The target was a DUF2442 domain-containing protein from Bacillota, possibly a single domain of it.

Target sequence: MLSIKVSSVTPLSDMRLLVIFENGVIKLFDVRPIITDYPEYAALENPDLFALVKVEPGGYGVSWTPELDASEGELWENGVEIKGLSYDDLVAFVRHNVIETSDVTQILDCSRQNIDKLTKRQRLEPIKILDKTKLFLRSDIERRAYQTAPHGKE

Starting minibinder sequence: HRKSKVEPLYTAEELGKVFNDIERRVNNGEEPVKLDEFYKILLEGKEAGVYPNETEVTIDAVNLFRKTRSPYDFEALSLASKRLIRYYKMQE

The target site combined a nonpolar patch at Pro57 and Tyr60 with acidic residues, including Glu56, Asp69, Glu72, Glu74 and Glu77. Target Ile34, Tyr38, Tyr41 and Tyr146 offered further packing surface. The 92-residue binder met this site through its N-terminal loop and its third and fourth helices.

All structures and binding outcomes here were predicted, and none was measured. Each variant was compared with its parent, the best design at that point. Mutations always refer to the binder.

## Variant 1

Tyrosines in place of Pro71 and Arg83 ranked far worse. In helix 4, Pro71 had touched target His151, while Arg83 had formed a salt bridge with target Glu56 and a hydrogen bond to the target's Tyr60 backbone. No reliable pose emerged, possibly because tyrosine could not supply the positive charge.

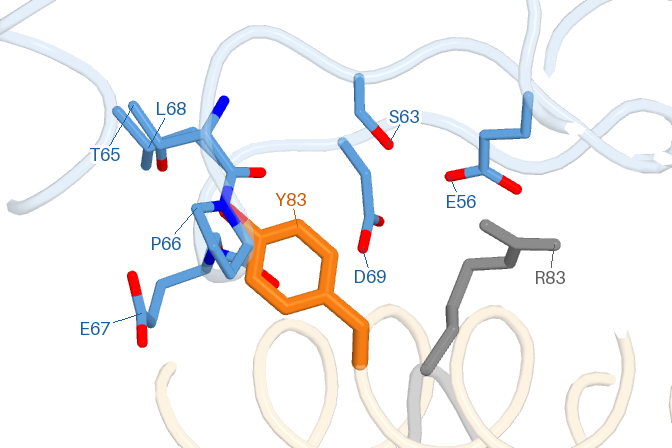
Tyrosine (orange) in place of Arg83 (gray), overlaid on the parent's pose near target Glu56 and Asp69 (blue). Only one of the repeated predictions is pictured each time, with dashes for its possible hydrogen bonds; the discussion ignores those that don't recur across predictions.

## Variant 2

Methionine in place of His1 and arginine in place of Met90 left predicted affinity essentially unchanged, and the parent was kept. Unlike the loosely placed histidine, Met1 nestled against target Ile34, Tyr38, Tyr41 and Glu74. Arg90 retained contact with target Tyr38 and paired with target Glu40. Binder Arg2, however, lost its hydrogen bonds, perhaps offsetting these gains.

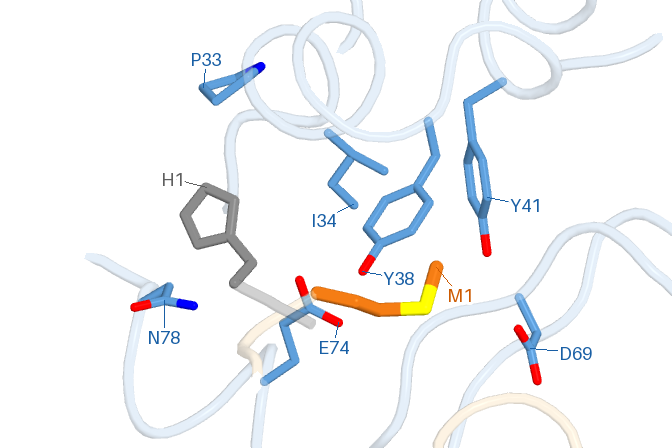
Methionine in place of His1, near target Ile34, Tyr38 and Tyr41.

## Variant 3

Methionine in place of Arg2, leucine in place of Lys3 and lysine in place of Ala76 had a strongly negative predicted effect. Lys3 had been peripheral, but Arg2 had paired with target Glu74, and Ala76 had rested against target Pro57 and Tyr60. Lost charge pairing or crowding at position 76 may explain why the binder could not be placed confidently.

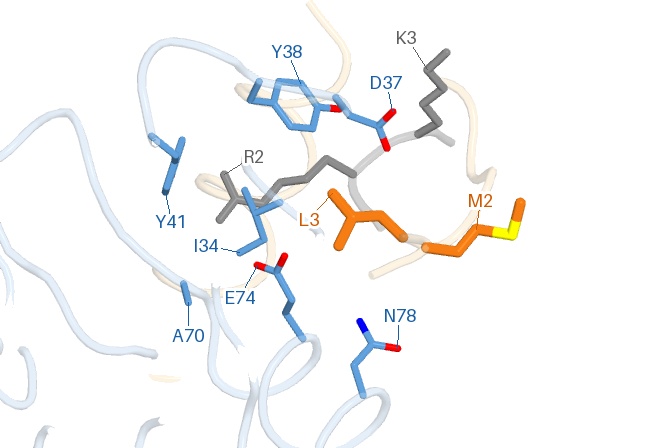
Methionine and leucine in place of Arg2 and Lys3, overlaid on the parent's pose near target Tyr38 and Glu74.

## Variant 4

With lysine in place of Arg2, glutamine in place of Arg83 and isoleucine in place of Arg86, predicted affinity decreased sharply. The arginines had formed salt bridges with target Glu74, Glu56 and Asp69, respectively, and hydrogen-bonded to the target backbone. The replacements probably could not sustain this network, and the pose was uncertain.

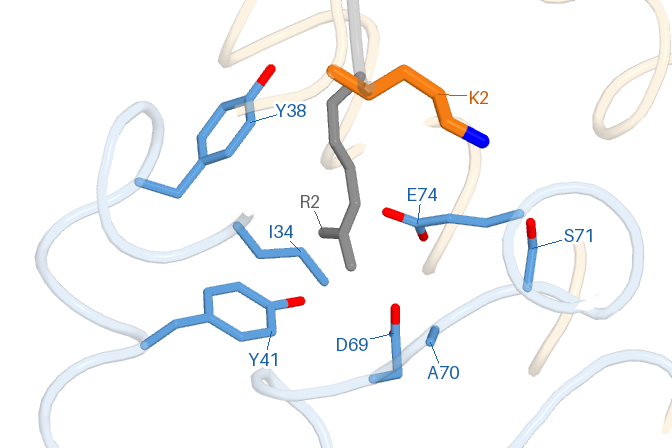
Lysine in place of Arg2, overlaid on the parent's pose near target Tyr41 and Glu74.

## Variant 5

Glutamine in place of Lys3 and glutamate in place of Leu79 were expected to hurt greatly. Lys3 had only grazed target Tyr38, whereas Leu79, in helix 4, had lain against target Glu56 and Pro57. Repulsion between the glutamates was plausible, although no dependable complex was obtained.

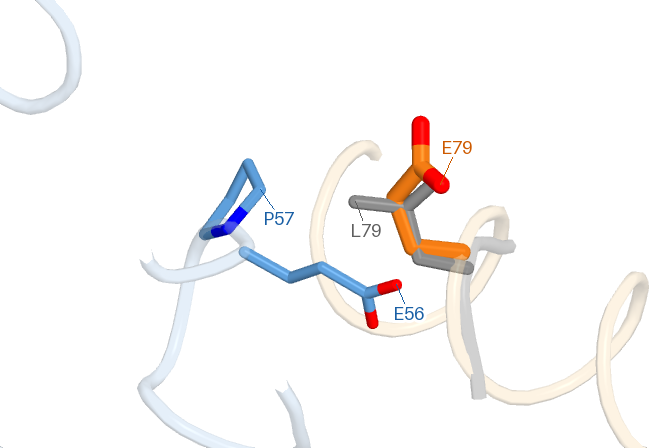
Glutamate in place of Leu79, near target Glu56 and Pro57.

## Variant 6

Methionine in place of Lys3, arginine in place of Leu79 and histidine in place of Arg83 ranked far worse. Leu79 and Arg83 had both contacted target Glu56. Short, mostly neutral histidine was unlikely to preserve the Arg83 salt bridge, but the new contacts could not be assigned.

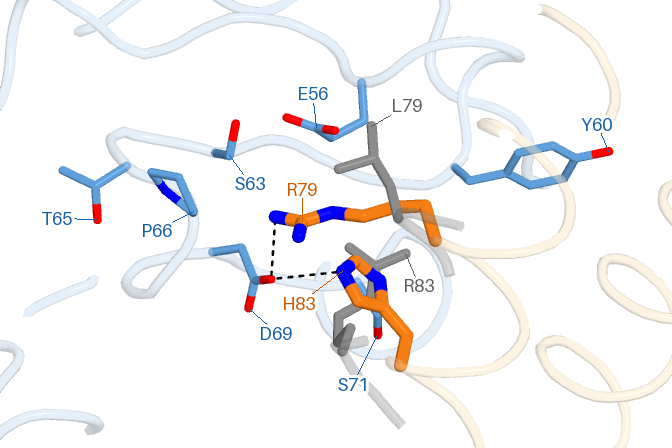
Histidine and arginine in place of Arg83 and Leu79, near target Glu56 and Asp69.

## Variant 7

Tyrosine in place of Val57 and glutamine in place of Tyr72 greatly decreased predicted affinity. Val57, in helix 3, had fitted against target Tyr60 and Glu72, where a ring may have been too bulky. Tyr72 had provided aromatic packing against target Pro57, Tyr146 and Gln147. Either mutation could account for the poorly defined pose.

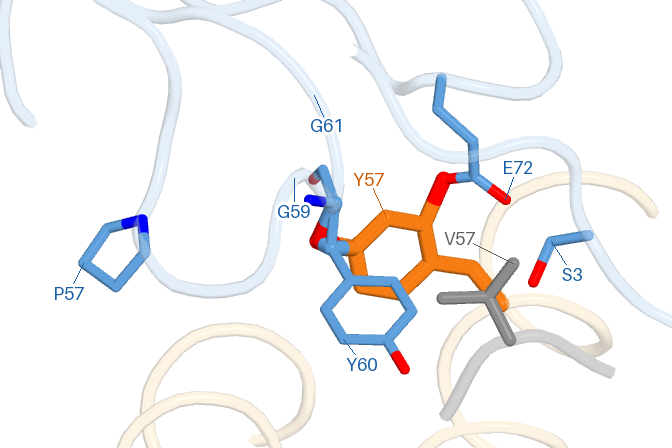
Tyrosine in place of Val57, near target Tyr60 and Glu72.

## Variant 8

With glutamate in place of Asp60 and arginine in place of Ala76, the predicted effect was negative. Asp60 had made only glancing contact. No convincing pose resulted, and, as with lysine, a long charged residue at position 76 may have crowded target Pro57 and Tyr60.

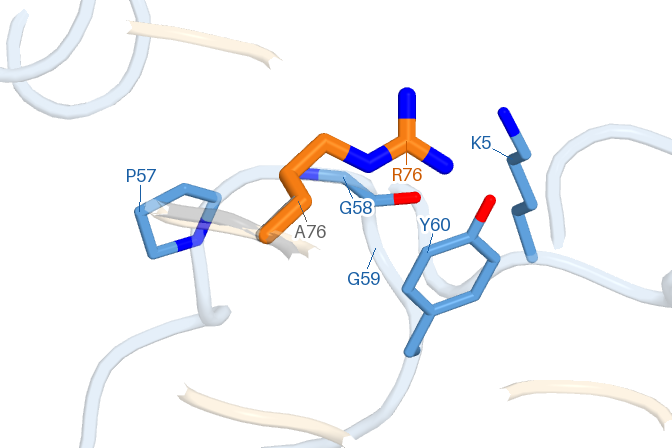
Arginine in place of Ala76, overlaid on the parent's pose near target Pro57 and Tyr60.

## Variant 9

Histidine in place of Asn53 and glutamate in place of Leu64, both in helix 3, ranked far better, and this variant became the parent. Asn53 had touched only target Gly73. His53 also reached target Leu2 and hydrogen-bonded to target Glu72 and Glu77, while binder Glu56 engaged the backbone of target Leu2 and Ser3. Because Glu64 merely brushed target Tyr60, the larger, polar ring at position 53 seemed the likelier contributor.

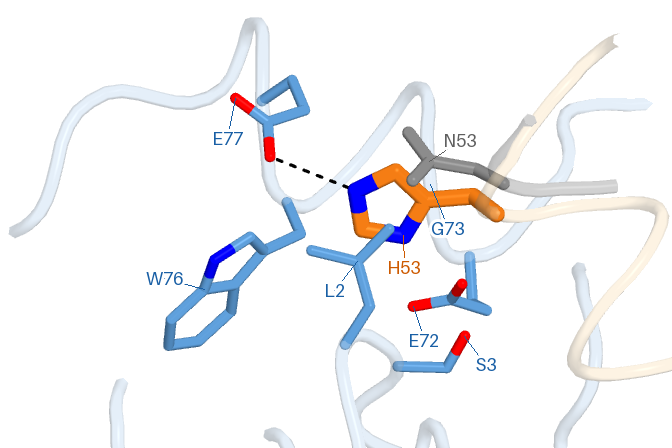
Histidine in place of Asn53, near target Leu2, Glu72 and Glu77.

## Variant 10

Histidines in place of Arg2 and Arg83, with glutamine in place of Tyr72, were expected to hurt severely. Arg2 had paired with target Glu74, Arg83 with target Glu56 and Asp69, and Tyr72 had covered target Pro57. Removing charge and aromatic surface together probably explained the lack of a credible pose.

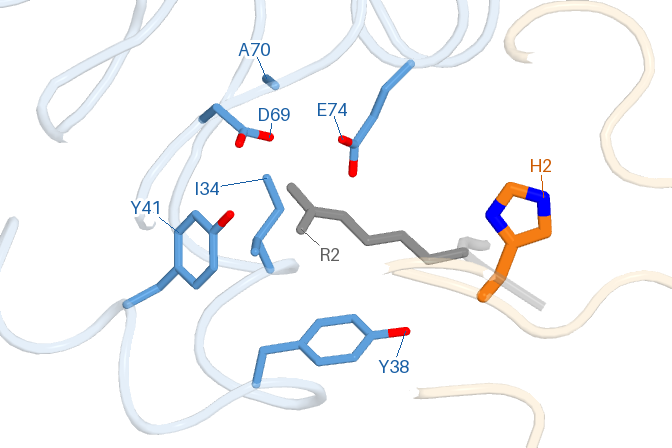
Histidine in place of Arg2, overlaid on the parent's pose near target Tyr41 and Glu74.

## Variant 11

Proline in place of His1 and leucine in place of Glu75 increased predicted affinity, and both were carried forward. Position 1 exchanged a hydrogen bond to target Glu74 for packing against target Ile34, Tyr38 and Tyr41. Binder Arg2 gave up its hydrogen bonds and paired with target Glu77. Leu75 touched target Pro57 as glutamate had, but was presumably better suited to that nonpolar ring.

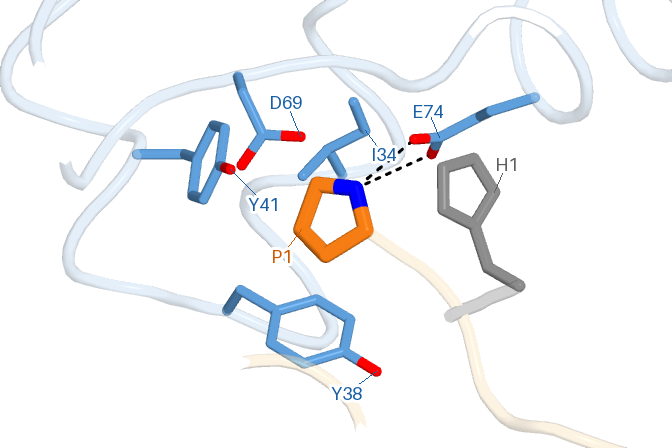
Proline in place of His1, with the parent overlaid on the new pose, near target Ile34, Tyr38 and Tyr41.

## Variant 12

Tyrosine in place of Pro1 and valine in place of Arg2 ranked far worse. Neither new residue held a consistent contact, so both the proline's packing and the salt bridge to target Glu77 disappeared. Binder His53 and Glu56 also lost contact with target Leu2, suggesting that the disturbance spread beyond the loop.

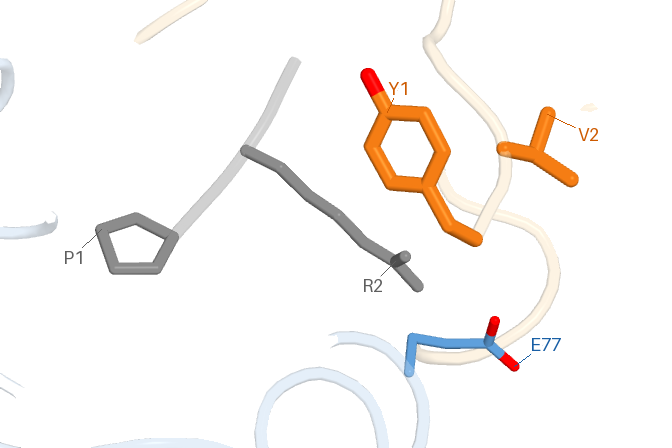
Tyrosine and valine in place of Pro1 and Arg2, with the parent overlaid on the new pose and target Glu77 shown.

## Variant 13

Tryptophan in place of His53, serine in place of Val57 and arginine in place of Leu79 had a positive predicted effect, giving a new parent. Trp53 lacked histidine's hydrogen bonds but lay across target Gly73, Glu74 and Glu77. Ser57 stayed against target Tyr60 and hydrogen-bonded to target Glu72. Arg79 formed a salt bridge with target Glu56 while still touching target Pro57. Together these apparently outweighed the loss of binder Arg2's packing and salt bridge.

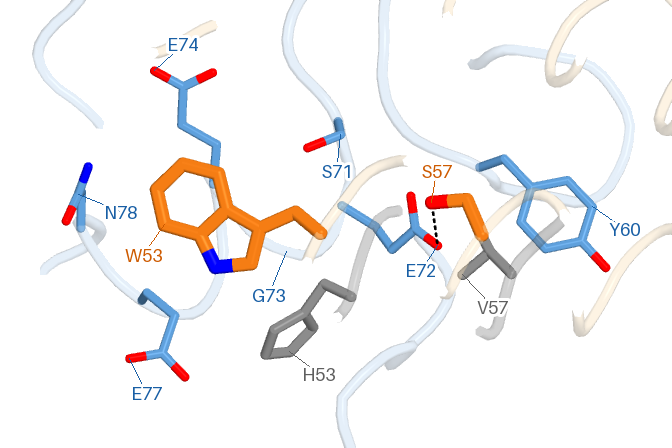
Tryptophan and serine in place of His53 and Val57, near target Tyr60, Glu72 and Glu77.

## Variant 14

With phenylalanine in place of Arg2, proline in place of Asp60 and methionine in place of Arg83, predicted affinity decreased steeply. Arg2 was by now marginal, but Asp60 had paired with target Lys5, and Arg83 with target Glu72. The complex was unresolved; besides the lost charges, proline may have distorted helix 3.

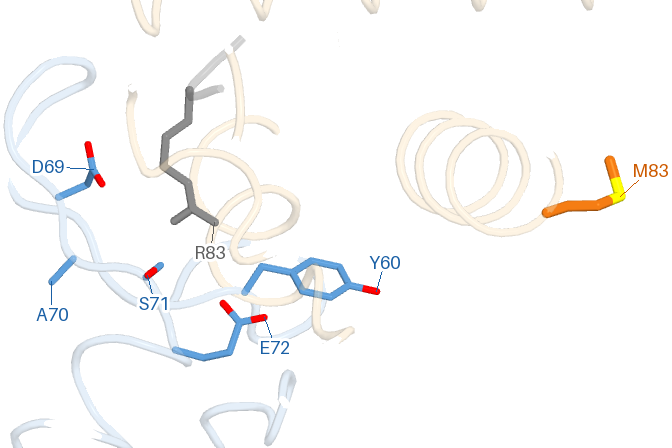
Methionine in place of Arg83, overlaid on the parent's pose near target Asp69 and Glu72.

## Variant 15

Glutamate in place of Ala61 and isoleucine in place of Arg83 ranked far worse. Ala61 had sat against target Tyr60, perhaps leaving little room for a carboxylate, and isoleucine could not reproduce arginine's polar contacts. No trustworthy pose was available to separate these explanations.

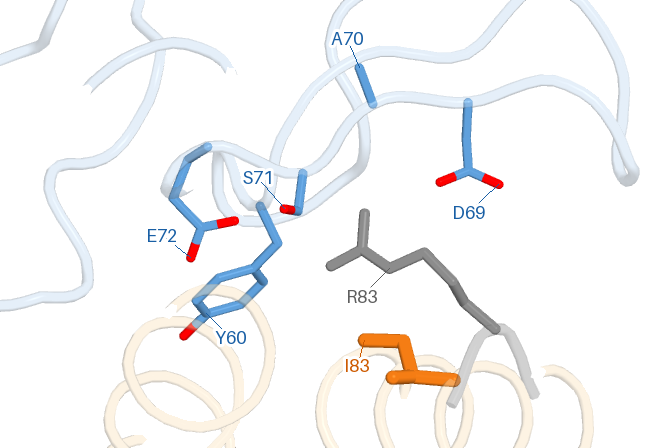
Isoleucine in place of Arg83, overlaid on the parent's pose near target Tyr60 and Glu72.

## Variant 16

Leucine in place of Asp60 and lysine in place of Arg83 were expected to hurt. Leu60 still touched target Tyr60 but lost the hydrogen bond to it and the salt bridge to target Lys5. Lys83 paired with target Asp69 instead of Glu72 and no longer bonded to the target backbone, suggesting that charge alone did not replace arginine.

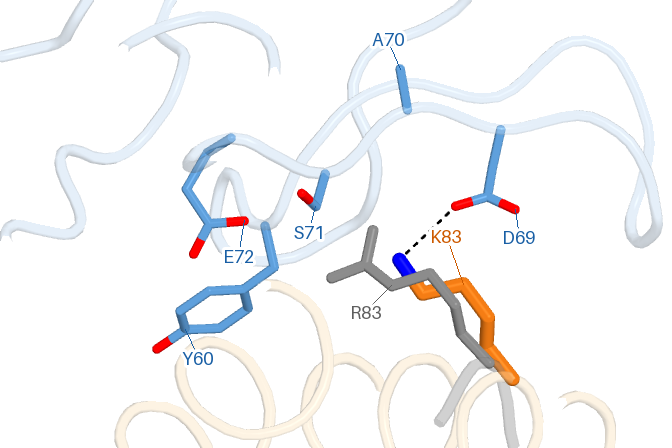
Lysine in place of Arg83, near target Asp69 and Glu72.

## Variant 17

Aspartates in place of Glu64 and Tyr72 had a negative predicted effect. Position 64 remained peripheral. Asp72 kept contact with target Gln147 but lost target Pro57, Gly58 and Tyr146, making the missing ring the likelier cause. Binder Asp60 also lost its polar contacts.

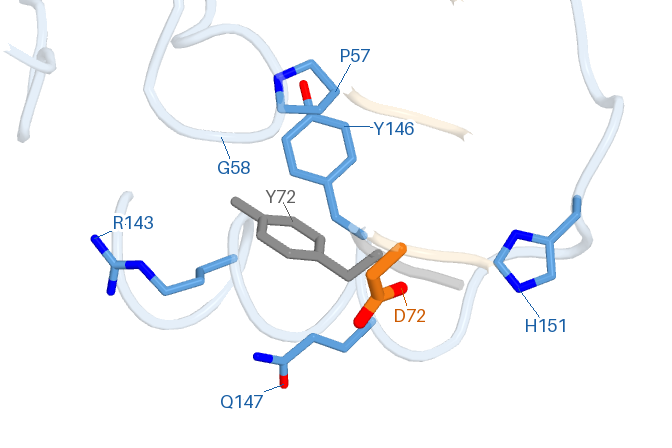
Aspartate in place of Tyr72, near target Pro57, Tyr146 and Gln147.

## Variant 18

Asparagine in place of Trp53 and glutamine in place of Arg83 ranked worse. The smaller Asn53 reached only target Gly73. Neutral Gln83 hydrogen-bonded to target Asp69 but lost the links to target Glu72 and the Tyr60 backbone. Renewed pairing of binder Arg2 with target Glu77 evidently did not compensate.

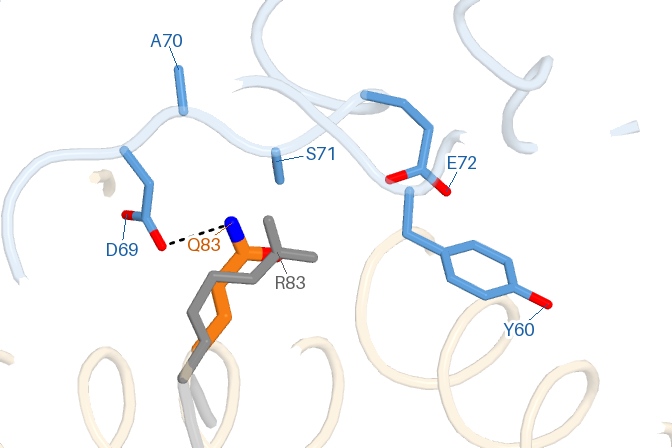
Glutamine in place of Arg83, near target Asp69 and Ser71.

## Overall design and target preferences

Variant 13 was the best design and ranked far better than the start. It carried the new residues Pro1, Trp53, Ser57, Glu64, Leu75 and Arg79.

Final sequence: PRKSKVEPLYTAEELGKVFNDIERRVNNGEEPVKLDEFYKILLEGKEAGVYPWETESTIDAVNEFRKTRSPYDFLALSRASKRLIRYYKMQE

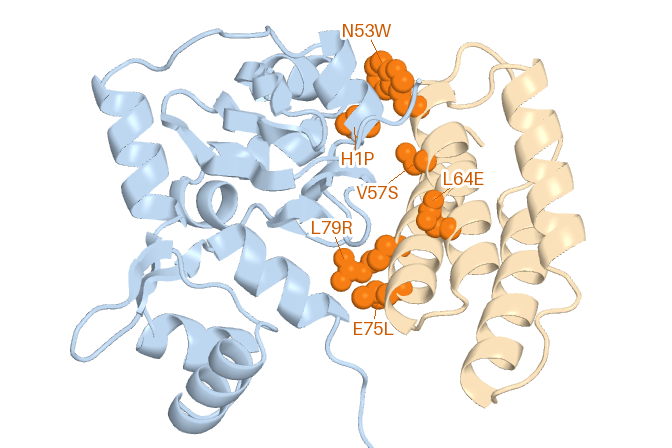
The final complex, with the target pale blue, the binder pale orange and side chains differing from the start as orange spheres.

Because mutations always came in groups, individual preferences remained inferences. Along binder helix 4, the predictions favored arginines at 79, 83 and 86, facing target Glu56, Glu72 and Asp69, respectively. Around target Pro57, they favored an aromatic residue at binder position 72, a nonpolar one at 75 and a small one at 76. Helix 3 fared best with a ring at 53, small residues at 57 and 61 against target Tyr60, and aspartate at 60 beside target Lys5. Proline at binder position 1 suited the target's Ile34, Tyr38 and Tyr41 patch.

The predictions disfavored variants with long positive side chains at binder position 76, acids at 61, 72 or 79, tyrosine at 57, or proline or leucine at 60. Every variant replacing binder Arg83 ranked below its parent. So did every variant replacing Arg2, although its faint contact in the final design did not explain that pattern.